Target, a phage tail terminator family protein from Clostridium: MVAYNDIRNAFKTIITENYNGIPIYDESIQQGFKAPAFFMQLIPINGERENKNSKSRLMMMDVQYFPKDNSTDDAFDVVDGLENLFRDSIDVNGRSLKLEYTQYQTEYDGTGIVLHFNIFINYFELIREEPTGETASEVIVKGV

Starting minibinder: MSKKEVLEEIAKQAAKKGFKPEQIQELTEPVKKEFPGISNKDIIKILAYLMPVIFEFQRELRRQ

Computed backbone of the complex, before any changes:
């Protein structure tokens, strides 16, 4: 099984390894953080039961980047880098999760440029049923 | 109302509220209501269409 925190940690590890020295924030820990910086938020979107034993999960990873000196060139360098890192799949706990779609946009937040890099993840998860062996054991004892 | 017209109305309403990607769940709810039984792959396709349209509407509103 793949937990949401395992997915988030996998993204964090990849970004840290490729952008060493740039801090990654989640949950907006402090005011007045200094660029360059990343912010990450994994957002669940939808879950569907596909059958008795499986469900699908849809989520979006929102990677925000605050470029050094409000540099547009820096922001586009990061777009190119993130597109290369998150082109096809991400390994999470030995499982390769497909990255279905990526999108970016830049916005001005009143103090500077913010890059949003959005990654859509859709994968299947097995639904673990309660053990029937335990229930069968109880029924046999009670039936006696 | 056509499927495209429904999606454009959803985009206009999101843009008027000042949509940010962090609010993707709120964008998805009206999509699921208008298209019951929609698959996750089709949700992705619709969101991929809606997000650029929303940002363009927001840019237009900021020019006023």
């Amino acid at each position: 099984m793949v937990a949401y925190n395992d997915i988030r940690n996998a993204f964090k590890t990849i970004i840290t390894e490729n952008y060493n020295g740039i801090p990654i924030y989640d949950e907006s820990i402090q005011q007045g953080f200094k660029a360059p910086a990343f912010f990450m938020q994994l957002i669940p979107i939808n879950g569907e039961r596909e059958n008795k034993n499986s469900k699908s999960r849809l989520m979006m990873m929102d990677v925000q980047y605050f470029p050094k000196d409000n540099s547009t060139d820096d922001a586009f360098d990061v777009v190119d880098g993130l597109e290369n890192l998150f082109r096809d799949s991400i390994d999470v706990n030995g499982r390769s999760l497909k990255l279905e779609y990526t999108q970016y946009q830049t916005e001005y937040d009143g103090t500077g440029i913010v890059l949003h890099f959005n990654i859509f993840i859709n994968y299947f998860e097995l639904i673990r049923e309660e053990p029937t062996g335990e229930t069968a054991s109880e029924v046999i004892v009670k039936g006696v | 109302m056509s499927k495209k017209e429904v999606l454009e109305e959803i985009a206009k309403q999101a843009a008027k509220k000042g949509f940010k990607p962090e609010q993707i769940q709120e964008l998805t709810e009206p999509v699921k209501k208008e298209f019951p039984g929609i698959s996750n792959k089709d949700i992705i396709k619709i969101l991929a269409y809606l997000m650029p349209v929303i940002f363009e509407f927001q840019r237009e509103l900021r020019r006023q």

All structures, and all verdicts on whether binding rose, fell or held, were computed rather than measured.

## Mutant 1

Pro21Asp/Ile38His was predicted to diminish binding severely. In the starting design, which served as the baseline, loop residue Pro21 rested against target His116 and Asn118, while Ile38 only grazed target Glu48. The mutant could not be placed reliably. An acid near target Asp62 may have been repelled, though either mutation could have been responsible.

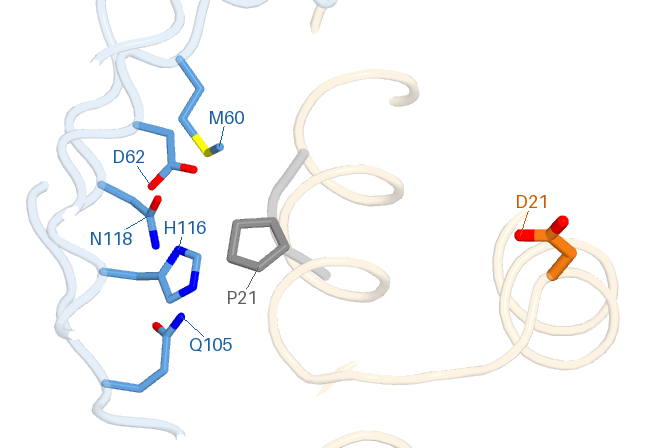
Pro21Asp overlaid on the baseline pose near target Asp62, His116 and Asn118, with the old side chain gray, the new one orange and target residues blue. The close-ups each come from a single predicted structure, whose polar contacts are dashed; the text counts only contacts that most of the models share.

## Mutant 2

Ile24Phe/Ile44Trp badly underperformed in silico. Ile24, on helix 2, had nestled against target Ile43, Ile45 and Met60, and Ile44, on helix 3, against target Leu58, Glu100 and Asn122. No dependable complex emerged, perhaps because aromatic rings were too bulky for these spots.

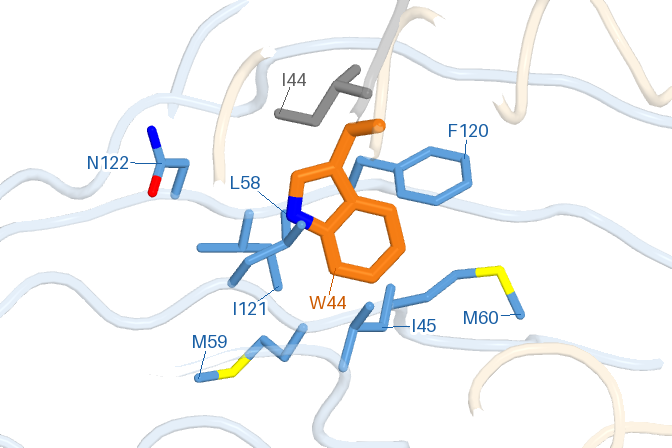
Ile44Trp overlaid on the baseline pose near target Leu58, Phe120 and Asn122.

## Mutant 3

Gln25Trp/Phe55Gln was expected to hurt greatly. Gln25, on helix 2, had hydrogen-bonded to the backbone of target Pro44, and Phe55, on helix 3, had lain against target Gln105. Losing the amide, the ring or both may explain why the binding mode became uncertain.

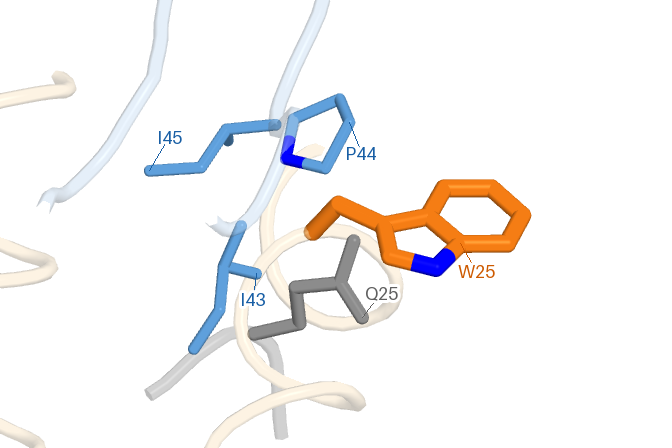
Gln25Trp beside target Ile43, Pro44 and Ile45.

## Mutant 4

By the score, Ser39Thr/Met51Ala was far inferior. Loop residue Ser39 had hardly reached target Glu48, whereas Met51, on helix 3, covered target Gln103 and Phe120. The mutant had no trustworthy pose, and the loss of methionine's nonpolar bulk seemed the likelier cause.

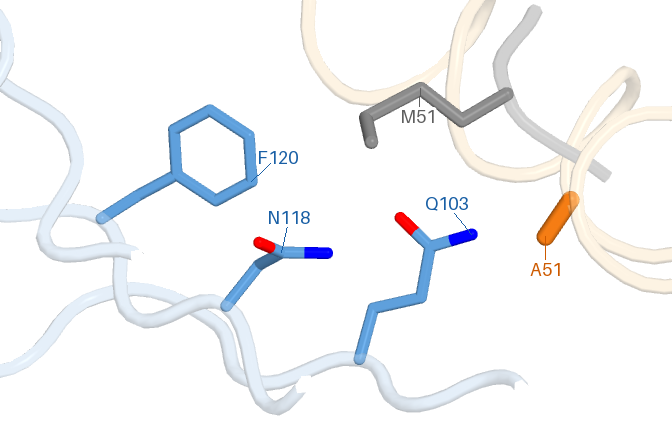
Met51Ala overlaid on the baseline pose near target Gln103, Asn118 and Phe120.

## Mutant 5

A steep drop in binding was predicted for Ile38Leu/Asn40Glu. Ile38 was peripheral, but Asn40, on helix 3, had hydrogen-bonded to target Asn46, Ser56 and Asn122. Glutamate is longer and cannot donate hydrogen bonds from its charged side chain, which may be why no convincing complex formed.

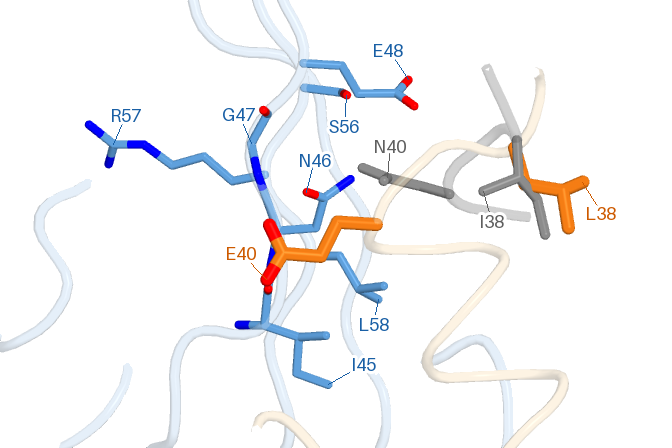
Asn40Glu and Ile38Leu overlaid on the baseline pose near target Asn46, Glu48 and Ser56.

## Mutant 6

Asn40Tyr/Ala48His also underperformed by a wide margin in silico. Large rings replaced both the hydrogen-bonding Asn40 and Ala48, a helix 3 residue touching target Tyr101. The placement was again unreliable, consistent with position 40 needing a compact amide, although the histidine may have contributed.

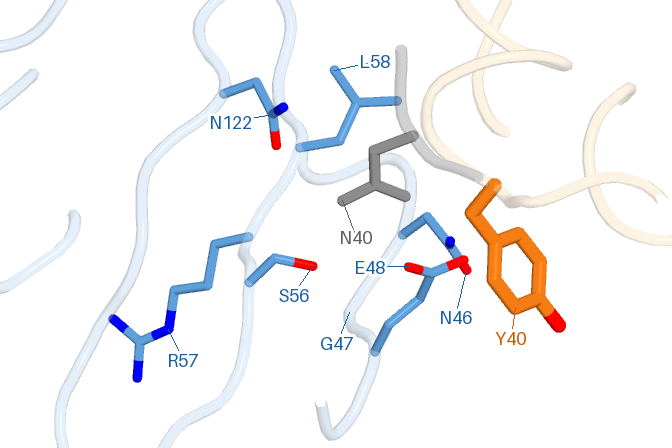
Asn40Tyr overlaid on the baseline pose near target Asn46, Ser56 and Asn122.

## Mutant 7

Ile24Glu/Ala48Pro was expected to hurt badly. It aimed a charge at the nonpolar patch of target Ile43, Ile45 and Met60, and put a helix-breaking proline within helix 3. Either could account for the lack of a credible pose.

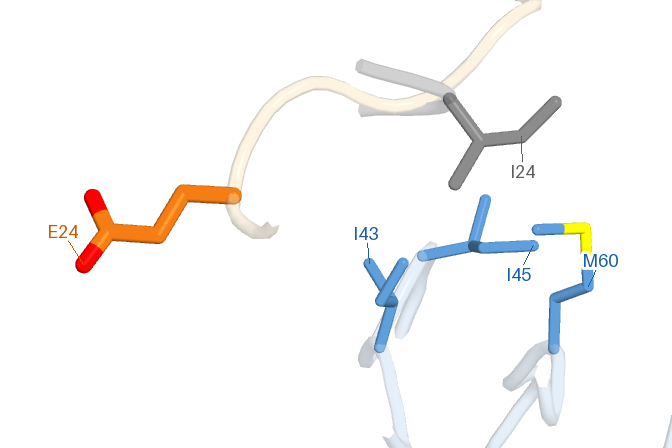
Ile24Glu overlaid on the baseline pose near target Ile43, Ile45 and Met60.

## Mutant 8

Lys32Ala/Ile43Val was markedly inferior by the score. Lys32, on helix 2, had hydrogen-bonded to target Asn46, and binder Ile43, on helix 3, had leaned on that residue and target Leu58. Shortening both probably removed too much support around Asn46, and the complex could not be modelled with confidence.

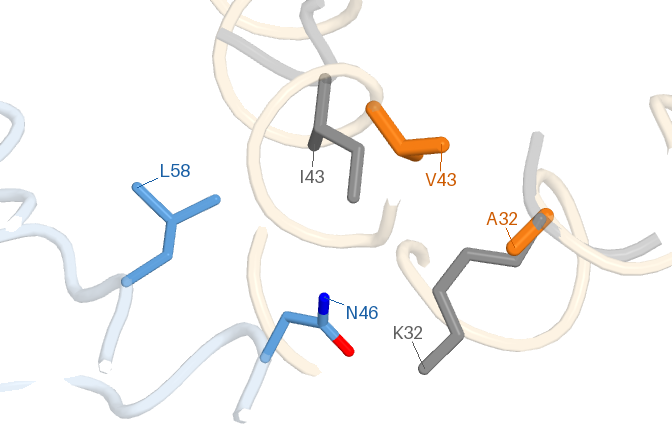
Ile43Val and Lys32Ala overlaid on the baseline pose near target Asn46 and Leu58.

## Mutant 9

Leu47Ile/Ala48Arg was predicted to leave binding essentially unchanged and was not kept. Ile47, on helix 3, preserved leucine's contact with target Phe120. Arg48 formed a salt bridge with target Glu100 and a hydrogen bond to the backbone of target Tyr101, so this position could accommodate a long, flexible side chain. Lost packing elsewhere, including that of binder Pro21 on target His116, may have offset these gains.

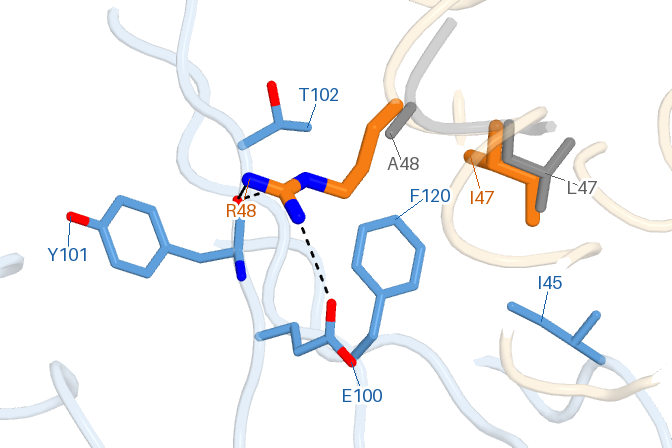
Ala48Arg and Leu47Ile beside target Glu100, Tyr101 and Phe120.

## Mutant 10

Glu22Gln/Met51Ser underperformed the baseline in silico. Loop residue Glu22 had hydrogen-bonded to target Gln64 but sat close to the like-charged target Asp62. Gln22 gave up both interactions and rested on target Gln41. Ser51 only brushed target Gln103 and Gln105 and no longer reached Phe120. As with alanine, a small side chain at 51 seemed a poor substitute.

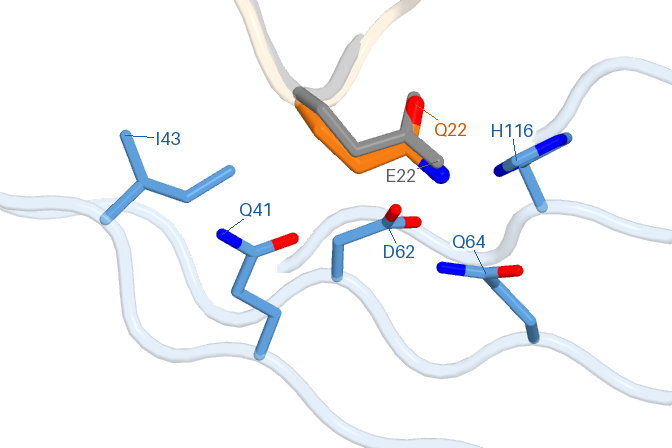
Glu22Gln beside target Gln41, Asp62 and Gln64.

## Mutant 11

Pro21Met/Glu22Ser was predicted to boost binding and became the baseline. Met21 kept proline's contacts with target His116 and Asn118 and extended to target Met60 and Asp62. Ser22 made little contact but removed the negative charge near Asp62. Broader packing and less repulsion plausibly outweighed the lost hydrogen bonds from binder positions 22 and 25, though the two mutations were not separated.

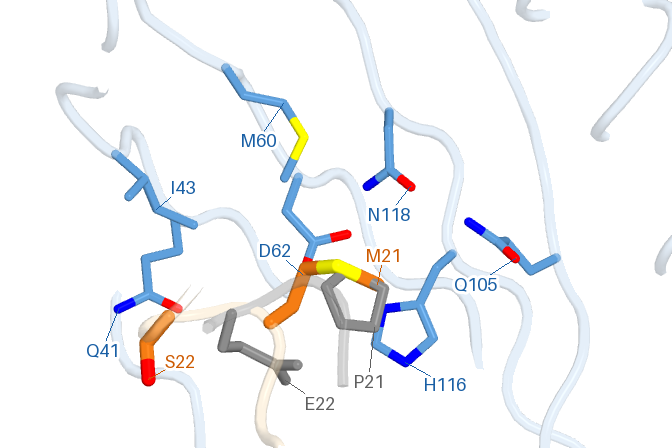
Pro21Met and Glu22Ser beside target Met60, Asp62, His116 and Asn118.

## Mutant 12

Asn40Met/Ala48Glu fell far below the new baseline by the score, leaving no well-defined complex. Methionine could not reproduce the hydrogen bonds of Asn40, and Glu48 brought a negative charge toward target Glu100, where arginine had been tolerated. Every replacement of Asn40 had fared badly, though always alongside another mutation.

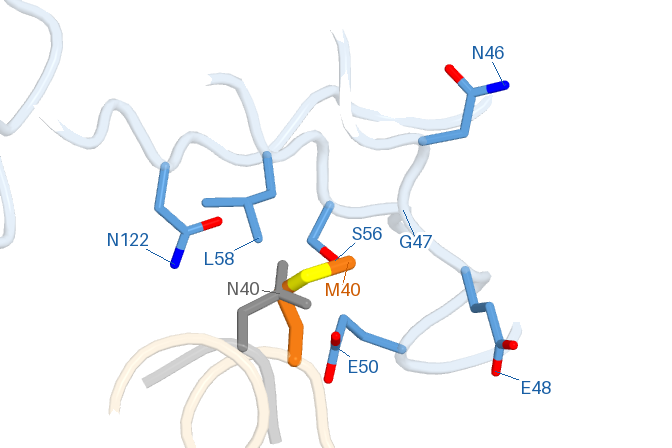
Asn40Met beside target Asn46, Ser56 and Asn122.

## Mutant 13

Leu47Val/Phe55Asn was expected to hurt substantially. Val47 retained leucine's packing against target Ile45 and Phe120, but Asn55 merely skimmed target Gln105, Glu107 and His116. Binder Met21 also lost contact with target Met60, Asp62 and His116. Together with the Phe55Gln mutant, this pointed to the missing ring as the more probable cause.

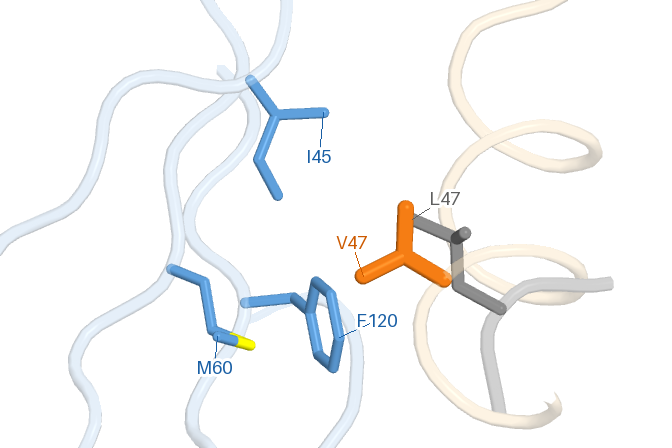
Leu47Val beside target Ile45, Met60 and Phe120.

## Mutant 14

Ala48Ser/Pro52Leu performed on a par with the baseline in silico and was set aside. Ser48 kept alanine's contact with target Tyr101 and its backbone hydrogen bond to target Gln103, and added a side-chain bond to Gln103. Leu52, like the helix 3 proline it replaced, scarcely met the target. Binder Leu47 slipped off target Phe120, possibly cancelling the gain.

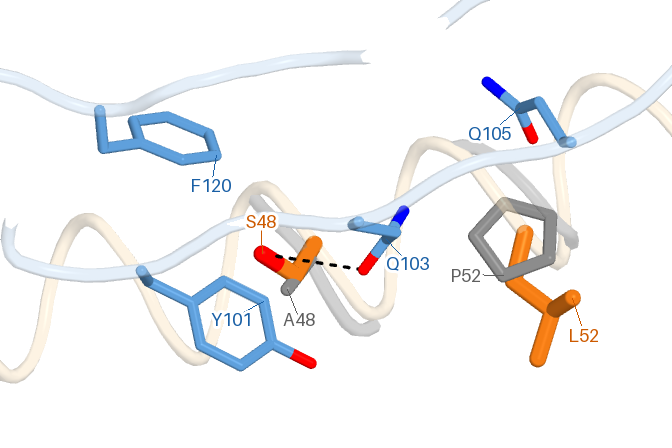
Ala48Ser and Pro52Leu beside target Tyr101, Gln103 and Gln105.

## Mutant 15

Pro52Gln/Gln58Arg was superior by the score and was carried forward. Both helix 3 positions had made little contact. Now Gln52 hydrogen-bonded to target Gln103, and Arg58 formed a salt bridge with target Glu107. Binder Arg59 and Arg62 also gained hydrogen bonds to the backbone of target Thr106 and Tyr108, respectively. Since leucine at 52 had brought no net gain, the benefit probably came from these polar contacts rather than from proline removal alone.

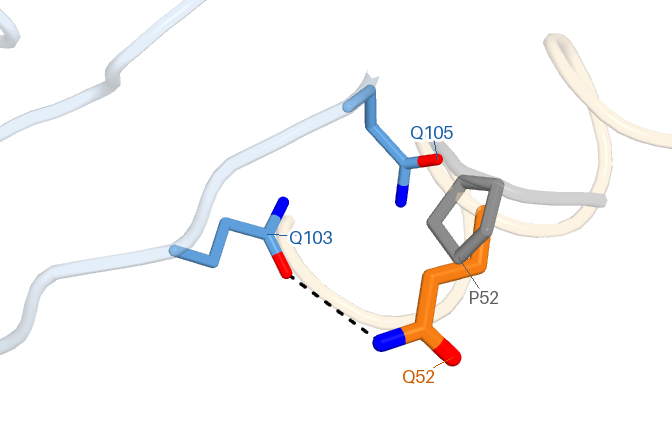
Pro52Gln beside target Gln103 and Gln105.

## Mutant 16

Leu47Val/Met51Ile was expected to help, and it replaced the baseline. Leu47 had been resting on target Ile45, and Met51 on target Met60 and Asn118. Val47 only grazed target Phe120, while Ile51 lightly touched target Met60, Gln103, Gln105, Asn118 and Phe120. These looser contacts did not explain the gain. The shorter side chains may have let the helix settle, since binder Ala48 now reached target Phe120 and binder Lys32 and Ile43 packed against target Asn46. Valine's success here further implicated Phe55Asn in mutant 13, although the baselines differed.

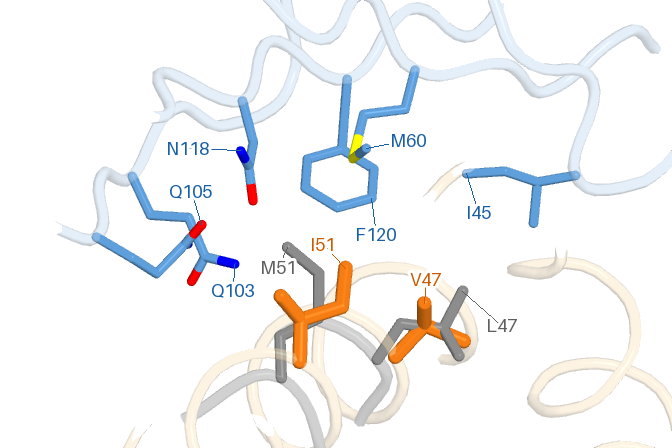
Met51Ile and Leu47Val beside target Met60, Asn118 and Phe120.

## Final design

The best design carried Pro21Met/Glu22Ser/Leu47Val/Met51Ile/Pro52Gln/Gln58Arg. It far outperformed the starting design in silico, and its interface was predicted with confidence.

Final sequence: MSKKEVLEEIAKQAAKKGFKMSQIQELTEPVKKEFPGISNKDIIKIVAYLIQVIFEFRRELRRQ

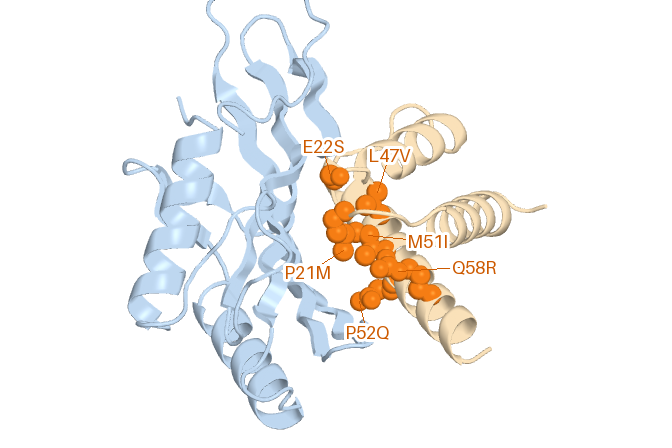
The final complex, with the target pale blue, the binder pale orange and side chains that differ from the start as orange spheres.

## What the target wants

The predictions favored aliphatic side chains over the nonpolar part of the target's strands: binder Met21 and Ile24 at target Met60, and binder Ile43 and Ile44 at target Leu58. Valine sufficed at binder position 47, and isoleucine served at 51. Binder Phe55 appeared important for covering target Gln105, Glu107 and His116.

Around this core, they favored matched polar groups. Binder Asn40 bonded to target Asn46, Ser56 and Asn122, binder Lys32 to target Asn46 and Glu48, and binder Gln52 to target Gln103. Binder Arg58 and Arg62 paired with target Glu107, while binder Arg59 and Arg62 held the nearby target backbone.

In the binder, the predictions argued against replacing Asn40, shortening Lys32 and Ile43 together, aromatic rings at 24 and 44, very small residues at 51, amides at 55, proline at 48, and acids at 21, 22, 24 or 48. Because mutations were always made in pairs, each of these preferences remained an inference.